# Reshaping an antibody interface against CSON010336

A tyrosine on a helix of CSON010336, a protein from Culicoides sonorensis, met three consecutive residues of the antibody Fv that began this series. Structures and outcomes were all computed rather than measured, so every statement about binding is a prediction drawn from a modeled interface.

Target sequence: MPSDLEIEEIHNLLSRHRIQIGKDIEAHLLGLLVKKNVLTLDDEEFVSNGLTIDDKCNRLIEIISKNGYDKFQEFCYSIESEFTKLITDLINDGLNCSKLN

Starting heavy (VH) and light (VL) chains: VH: EVQLVESGGGLVQPGGSLRLSCAASGFTIRFYFMHWVRQAPGKGLEWVASIIMRFPLTYYADSVKGRFTISADTSKNTAYLQMNSLRAEDTAVYYCARLVLFGIGEYSKGYWGQGTLVTVSS VL: DIQMTQSPSSLSASVGDRVTITCRASQSIEPGLAWYQQKPGKAPKLLIYSGKNLASGVPSRFSGSRSGTDFTLTISSLQPEDFATYYCQQWLFPHTTFGEGTKVEIK

A model of the two together, with the target as the first chain:
Amino acid sequence: MPSDLEIEEIHNLLSRHRIQIGKDIEAHLLGLLVKKNVLTLDDEEFVSNGLTIDDKCNRLIEIISKNGYDKFQEFCYSIESEFTKLITDLINDGLNCSKLN
Amino acid sequence: EVQLVESGGGLVQPGGSLRLSCAASGFTIRFYFMHWVRQAPGKGLEWVASIIMRFPLTYYADSVKGRFTISADTSKNTAYLQMNSLRAEDTAVYYCARLVLFGIGEYSKGYWGQGTLVTVSS
Amino acid sequence: DIQMTQSPSSLSASVGDRVTITCRASQSIEPGLAWYQQKPGKAPKLLIYSGKNLASGVPSRFSGSRSGTDFTLTISSLQPEDFATYYCQQWLFPHTTFGEGTKVEIK
Repeated sequence: MPSDLEIEEIHNLLSRHRIQIGKDIEAHLLGLLVKKNVLTLDDEEFVSNGLTIDDKCNRLIEIISKNGYDKFQEFCYSIESEFTKLITDLINDGLNCSKLN
Repeated sequence: EVQLVESGGGLVQPGGSLRLSCAASGFTIRFYFMHWVRQAPGKGLEWVASIIMRFPLTYYADSVKGRFTISADTSKNTAYLQMNSLRAEDTAVYYCARLVLFGIGEYSKGYWGQGTLVTVSS
Repeated sequence: DIQMTQSPSSLSASVGDRVTITCRASQSIEPGLAWYQQKPGKAPKLLIYSGKNLASGVPSRFSGSRSGTDFTLTISSLQPEDFATYYCQQWLFPHTTFGEGTKVEIK
């Protein structure tokens, strides 16, 4: 079971990238996540029922973060080929390097 | 001073298993992309696997996916490569490396160990 | 995976010669190309990162440049210690790929 600290770390990381997540939800991110079994159909419906793009982002972030790094890994692997900006941003945020070009 | 020291290489039969170690000093591997790169005798460099311990995330070359597992133990500051179902074409010197990723600063320095030889032969 | 085409596979040169080695990436990808030098029995040594930046302690006779998907390593005046094999490395997340290598030999 993931710790509260682990869940909070993932939640904070994803929340820092909410603008890009919102753009990707408007593209086809949720459909991809269902295809890759990261989200269930019930999860997709829940996220899609958000009233605003920001609400949809919050709902998705909660689902991805609540099961700790195992779910976060599934998320990262699923988006690698089609959502390159997002995955690159997440990895750069997580590395101990402040001076990337 | 950054150092990477590989160990665990040796002679193994096809179908066998071997675990390589890469002991790191001078930096904390938790915050870096760590890599295994191999070089068959008389051949060029081939990337094998990478790990970002922070998450963690792991990545593999197609030639080894499903057979090799990269891991690390942050308390020992050591990365590992578990190699299963070994084949003759896996024969190589295996290097542990902290490679240049995106830029400038500490990532721009690129560090390699001395390599450890793995020979897969009957 | 990225396919890297490195040329030539080998060349013969004399001390003082200008040497040029090329890597072509199969895709236009930013940033991530590096150049390495490797001598027999030794680990590779970083020469150039991000296409054009000299690594620490590398002599200024080494330079890197880029034109589209073509990356070039140049040694302006070859020295005896420069006879080695050179590799380019391209990073296309999540994978990295090395060129096939260029062996620079004494003429």

Numbering is sequential along each chain, and binder residues are identified as heavy or light. The tyrosine, target Y77, lay against heavy L57, T58 and Y59 in CDR-H2, while CDR-H3 and CDR-L3 reached other parts of the helical site. Each variant was built on and compared with the best design so far, called the incumbent.

## Heavy R54L and Y59K

In CDR-H2, heavy R54 grazed target Y69 and G94, and heavy Y59 rested on target Y77 and E80. With leucine and lysine in their places, predicted binding was greatly reduced. No reliable pose emerged, and the two effects could not be separated.

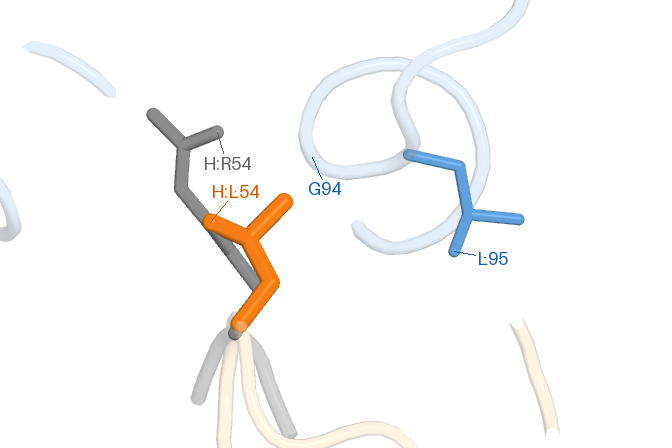
Heavy R54L near target G94 and L95, overlaid on the incumbent's pose, with the old side chain gray, the new one orange and target residues blue. Throughout, dashed lines are the polar contacts of just the one model drawn; the discussion ignores those that don't recur across predictions.

## Light F93H

Light F93 in CDR-L3 packed against target I87 and I91. Histidine sharply reduced predicted binding and left the pose uncertain. A smaller, more polar ring may have covered the isoleucines less well in this setting.

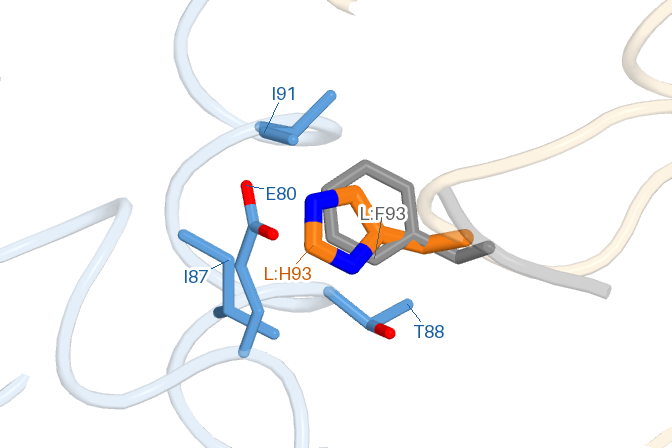
Light F93H near target I87 and I91, overlaid on the incumbent's pose.

## Heavy F55W, L101H, F102Y and Y107H

Heavy F55 nestled among target L13, F72, I91 and G94. In CDR-H3, heavy L101 brushed target L95, heavy F102 met target N92, and heavy Y107 lay on target L95 and C97. Predicted binding was much reduced, with no dependable pose to explain it.

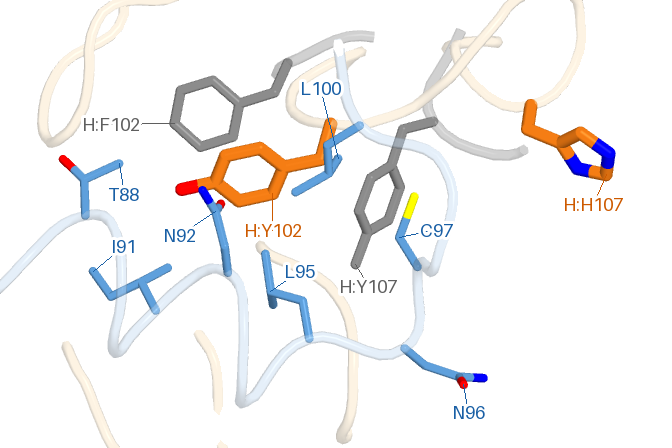
Heavy F102Y and Y107H near target N92, L95 and C97, overlaid on the incumbent's pose.

## Heavy P56Y and Y59K, light F93H and P94N

The backbone of heavy P56 hydrogen-bonded to target Q73. Heavy Y59 covered target Y77 and E80, light F93 met target I87 and I91, and light P94 touched target E80. The replacements greatly reduced predicted binding. The pose was unresolved, though removing two prolines could have loosened both loops.

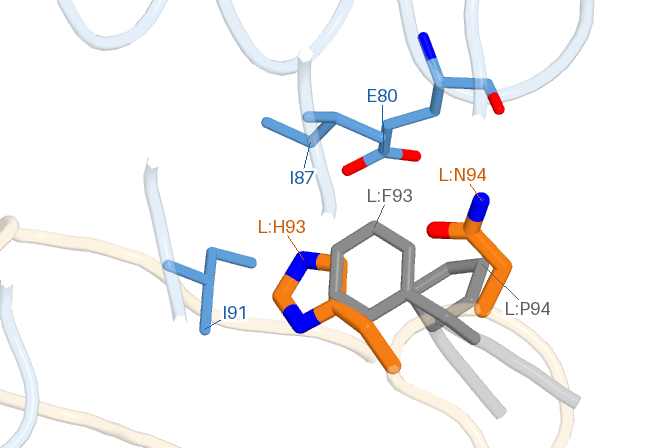
Light F93H and P94N near target E80, I87 and I91, overlaid on the incumbent's pose.

## Heavy I52L, R54Y and L57S, light P31L

Heavy I52 touched target I91, heavy R54 skimmed target Y69 and G94, and heavy L57 spanned target Q73, C76 and Y77. Light P31 in CDR-L1 had no lasting contact. Predicted binding was reduced, and no convincing pose identified the cause.

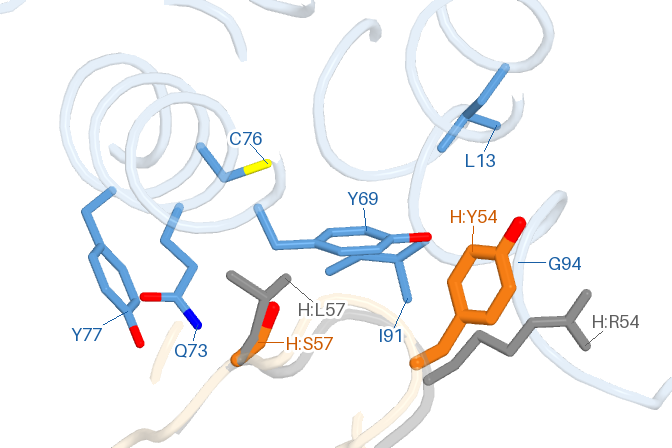
Heavy R54Y and L57S near target Y69, Q73, C76 and Y77, overlaid on the incumbent's pose.

## Heavy R54Q

Glutamine removed the charge of heavy R54, which lay just within reach of target Y69 and G94. A large reduction in predicted binding followed. The pose became uncertain, and the arginine's faint contacts did not explain the loss.

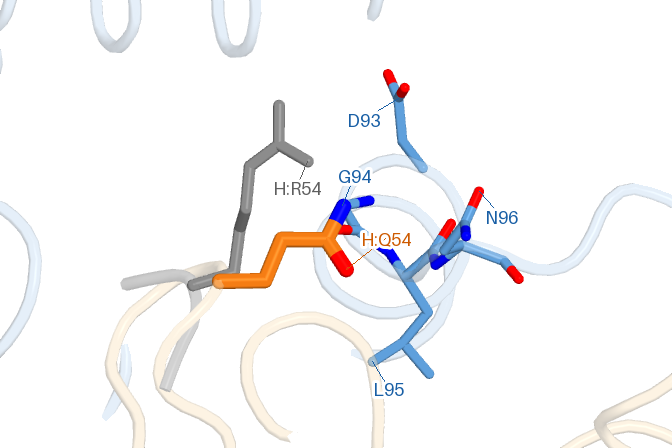
Heavy R54Q near target G94 and L95, overlaid on the incumbent's pose.

## Heavy F31W, F55W, L57P and I104V

Heavy F31 in CDR-H1 grazed target L95, and heavy I104 grazed target C97. Heavy F55 sat among target L13, F72, I91 and G94, with heavy L57 along target Q73, C76 and Y77. This variant reduced predicted binding and gave no trustworthy pose. Tryptophan's bulk or proline's backbone constraint may have disturbed CDR-H2.

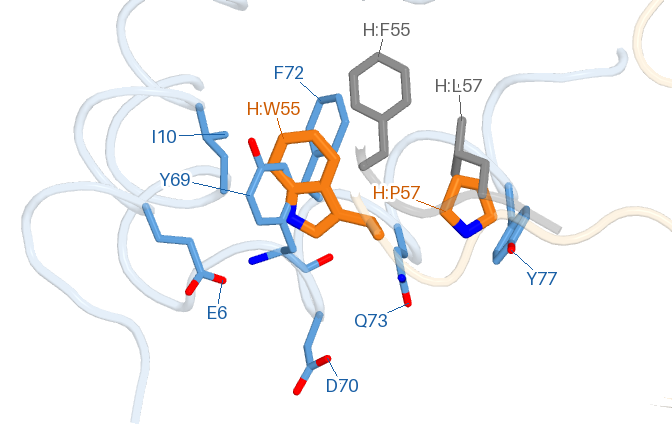
Heavy F55W and L57P near target F72, Q73 and Y77, overlaid on the incumbent's pose.

## Heavy F31N, F33I and G105D, light F93H

Heavy F31 and F33 in CDR-H1 only brushed target L95, heavy G105 had no steady partner, and light F93 lay on target I87 and I91. Predicted binding improved, and all four replacements entered the incumbent.

Heavy N31 now packed against target S98 and heavy I33 against target L95, while heavy D105 still lacked a partner. Light H93 retained target I91. Heavy R54 gained a hydrogen bond to target Y69, and heavy I104 took over from heavy F102 against target N92. Smaller CDR-H1 side chains may have allowed a closer fit, but none was tested singly. Light F93H had been unfavorable alone, so its effect apparently depended on context or was outweighed.

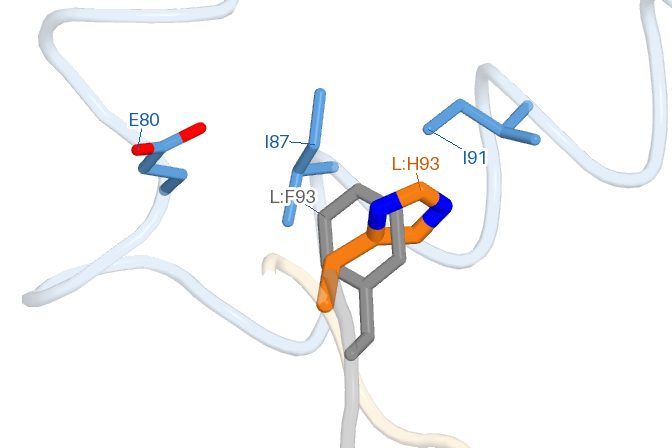
Light F93H beside target E80, I87 and I91.

## Heavy P56Q and L57Y

Heavy P56 made its backbone hydrogen bond to target Q73, and heavy L57 now contacted target Q73, C76, Y77 and I91. The pair left predicted binding far lower. No pose was secure, although crowding by the larger side chains was plausible.

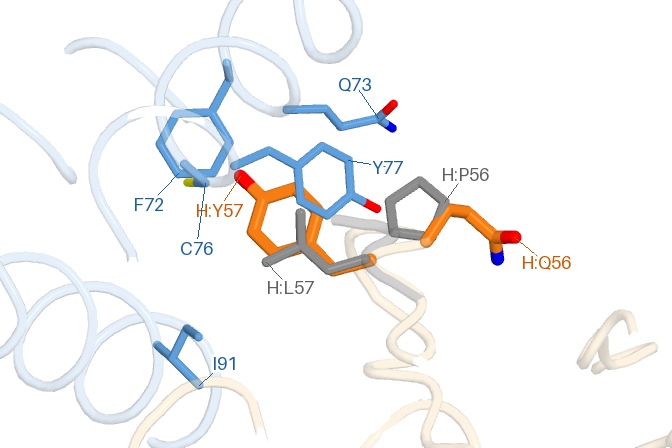
Heavy P56Q and L57Y near target Q73, C76 and Y77, overlaid on the incumbent's pose.

## Heavy P56G

Glycine replaced heavy P56, whose backbone bonded to target Q73. This improved predicted binding, and the variant became the incumbent. Heavy G56 only skimmed target Q73 and Y77, and the backbone hydrogen bond passed to heavy F55. Glycine's flexibility probably let the loop settle, even though heavy R54 lost its bond to target Y69 and heavy I104 left target N92.

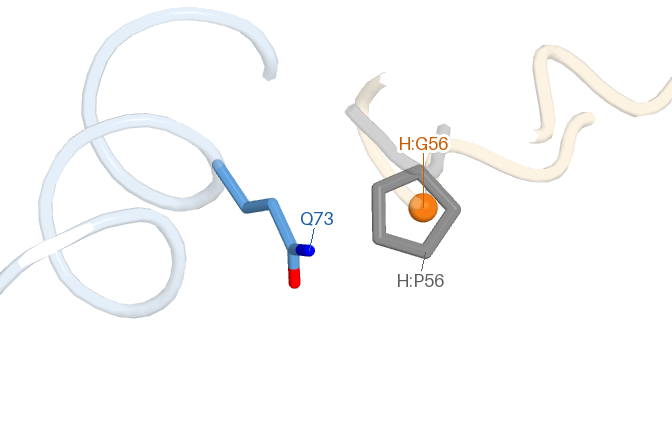
Heavy P56G beside target Q73.

## Heavy I33E and L101E

Heavy I33 pressed on target L95, which heavy L101 touched lightly. With two glutamates, predicted binding was steeply reduced. No reliable pose remained, perhaps because burying charges against a leucine strips away their water without supplying a partner.

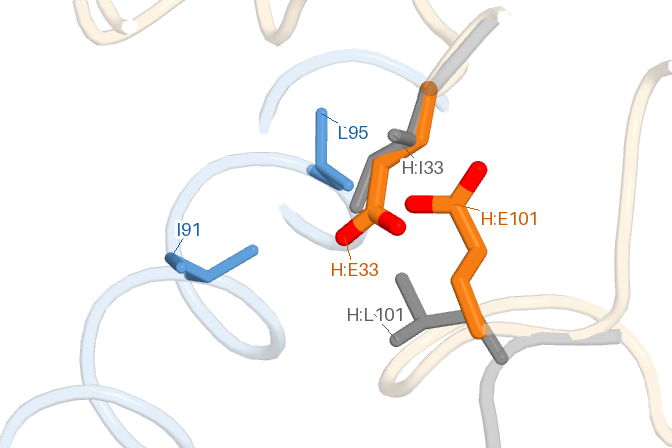
Heavy I33E and L101E near target I91 and L95, overlaid on the incumbent's pose.

## Heavy R54K, F55V, L101Y and Y107Q

Heavy R54 now lay against target S98. Heavy F55 contacted target L13, Y69, F72, L90, I91 and G94, besides bonding to target Q73. Heavy L101 grazed target L95, and heavy Y107 covered target L95 and K99. Together the replacements reduced predicted binding.

The pose shifted. Heavy K54 reached target G94 and L95, and heavy Y101 packed on target I91 and L95 and hydrogen-bonded to target N92. However, heavy V55 scarcely reached the phenylalanine's former neighbors, and heavy Q107 made no lasting contact. Losing two aromatic rings may have outweighed the gains.

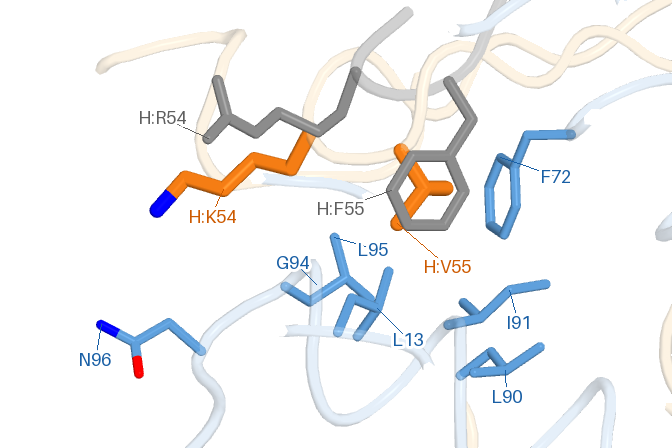
Heavy F55V and R54K among target L13, F72, I91, G94 and L95.

## Heavy R54E, F55M, T58Y and Y107N

Heavy R54 touched target S98, heavy F55 filled the hollow around target F72, the heavy T58 backbone bonded to target Y77, and heavy Y107 met target L95 and K99. The reduction in predicted binding was large. Heavy E54 hydrogen-bonded to target S98 and heavy Y58 kept the backbone bond, but heavy M55 packed only against target F72, L90 and I91, and heavy N107 disengaged. Lost aromatic packing was again a possible cause.

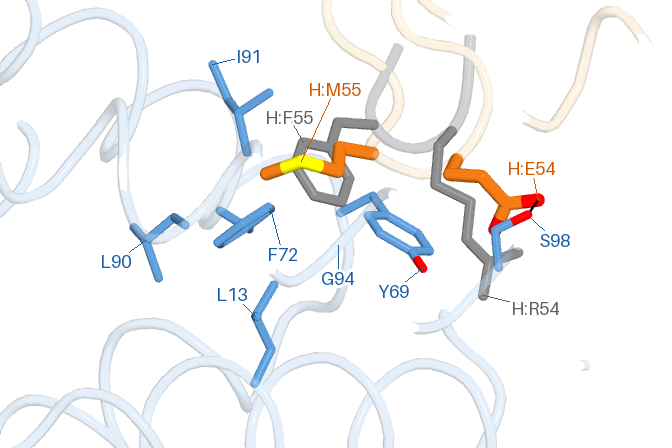
Heavy F55M and R54E among target F72, L90, I91 and S98.

## Heavy N31S and R54L

Both old residues touched target S98, heavy N31 with a hydrogen bond. Predicted binding was improved, and both replacements were carried forward. Heavy S31 kept the bond and reached target K99. Heavy L54 packed across target G94, L95 and S98, and heavy L101 closed onto target L95. Leucine probably suited this largely nonpolar patch, although it had accompanied a loss when paired with heavy Y59K in the starting design.

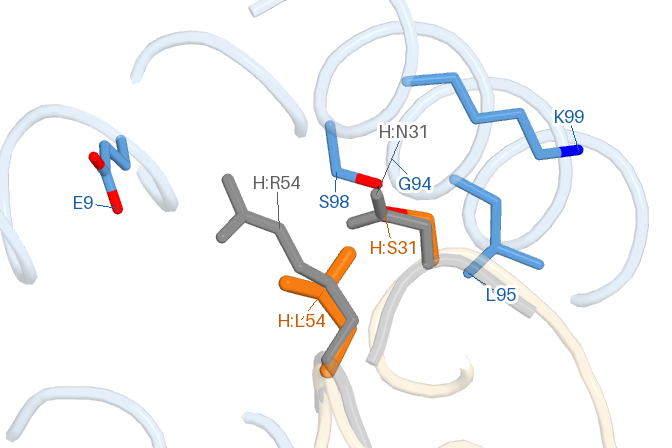
Heavy R54L and N31S beside target G94, L95, S98 and K99.

## Heavy S31R, G56L, F102Y and I104V

Heavy S31 bonded to target S98 and touched target K99, while heavy G56 skimmed target Q73 and Y77. The heavy F102 backbone bonded to target N92, and heavy I104 met target N96. This combination greatly reduced predicted binding.

Heavy R31 merely grazed target L95 and C97. Heavy Y102 moved to target T88 and heavy V104 to target N92, while the heavy L56 backbone bonded to target Q73. The lost hydrogen bonds to target S98 and N92 may have contributed.

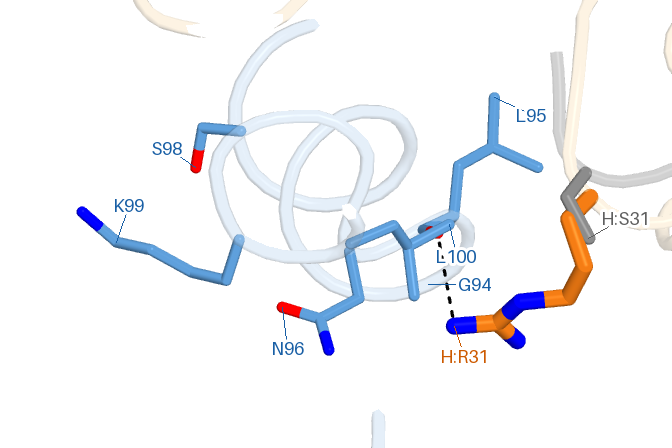
Heavy S31R near target L95, S98 and K99.

## Heavy L54R

Arginine returned in place of heavy L54, which covered target G94, L95 and S98. Predicted binding was reduced. Heavy R54 hydrogen-bonded to target S98 but gave up the packing. This single reversal supported leucine's contribution to the earlier gain, suggesting that nonpolar coverage was worth more here than the bond.

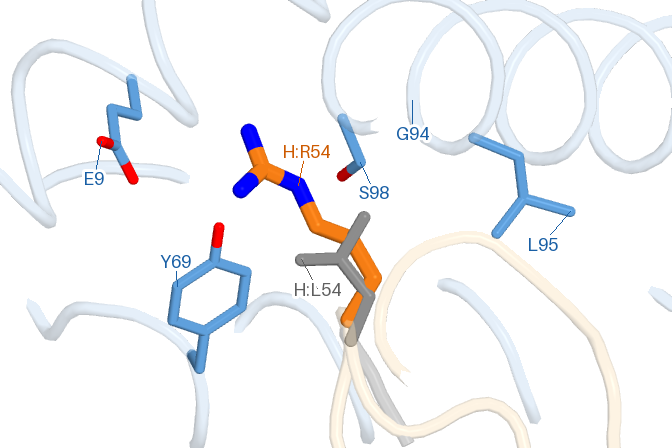
Heavy L54R beside target G94, L95 and S98.

## Heavy L57V

Valine shortened heavy L57, which spanned target Q73, C76 and Y77. The change greatly reduced predicted binding. Heavy V57 kept target Q73 and Y77 but missed target C76, and contacts shifted at heavy positions 54 to 56. Leucine's reach likely helped seat the loop.

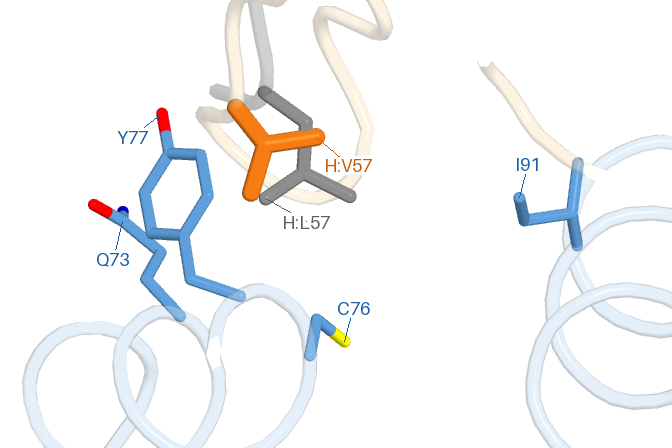
Heavy L57V beside target Q73, C76 and Y77.

## Heavy Y59F

Phenylalanine removed the hydroxyl of heavy Y59, which rested on target Y77 and E80. Predicted binding was essentially unchanged, so the incumbent stayed. Heavy F59 kept both contacts despite some rearrangement in CDR-L3, suggesting that the hydroxyl added little.

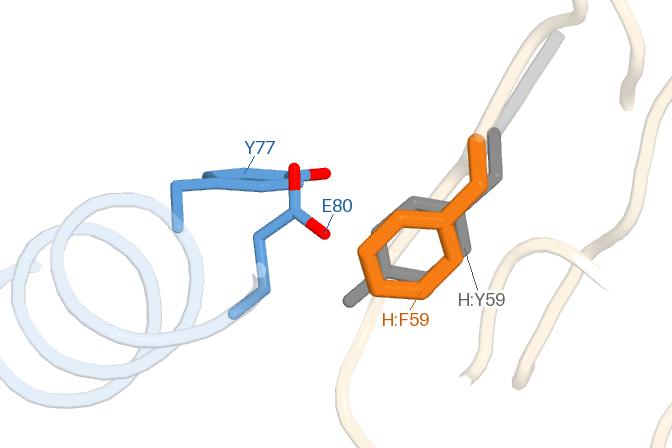
Heavy Y59F beside target Y77 and E80.

## The resulting design

The best design carried heavy F31S, F33I, R54L, P56G and G105D with light F93H. Its modeled interface was confident, and predicted binding was greatly improved over the start.

Final sequences: VH: EVQLVESGGGLVQPGGSLRLSCAASGFTIRSYIMHWVRQAPGKGLEWVASIIMLFGLTYYADSVKGRFTISADTSKNTAYLQMNSLRAEDTAVYYCARLVLFGIDEYSKGYWGQGTLVTVSS VL: DIQMTQSPSSLSASVGDRVTITCRASQSIEPGLAWYQQKPGKAPKLLIYSGKNLASGVPSRFSGSRSGTDFTLTISSLQPEDFATYYCQQWLHPHTTFGEGTKVEIK

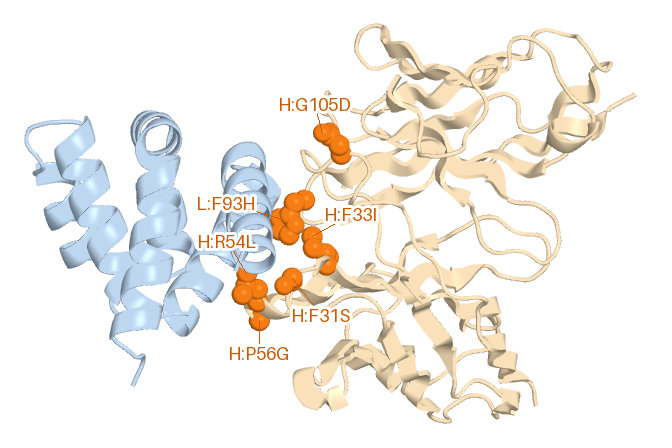
The final complex, with the target pale blue, the binder pale orange and side chains that differ from the start shown as orange spheres.

## What the target wants

The predictions favored a largely hydrophobic CDR-H2. Single replacements supported leucine at heavy 54 over target G94 and L95, flexible glycine at heavy 56, and leucine at heavy 57 reaching target C76. Either tyrosine or phenylalanine served at heavy 59 against target Y77 and E80. Heavy F55 occupied the hollow lined by target L13, Y69, F72 and I91, and every variant replacing it fared worse, though always with other changes.

Around this core, the favored design placed heavy I33 and L101 on target L95, and heavy I52 and light H93 on target I91. Small, polar heavy S31 hydrogen-bonded to target S98, while the backbones of heavy F55, T58 and F102 bonded to target Q73, Y77 and N92, respectively.

The predictions argued against shortening heavy L57 and, less directly, against acidic side chains facing target L95, bulk at heavy 56, or loss of the rings at heavy 55 and 107. These preferences were best judged in context, since heavy R54L and light F93H each appeared in both losing and winning variants.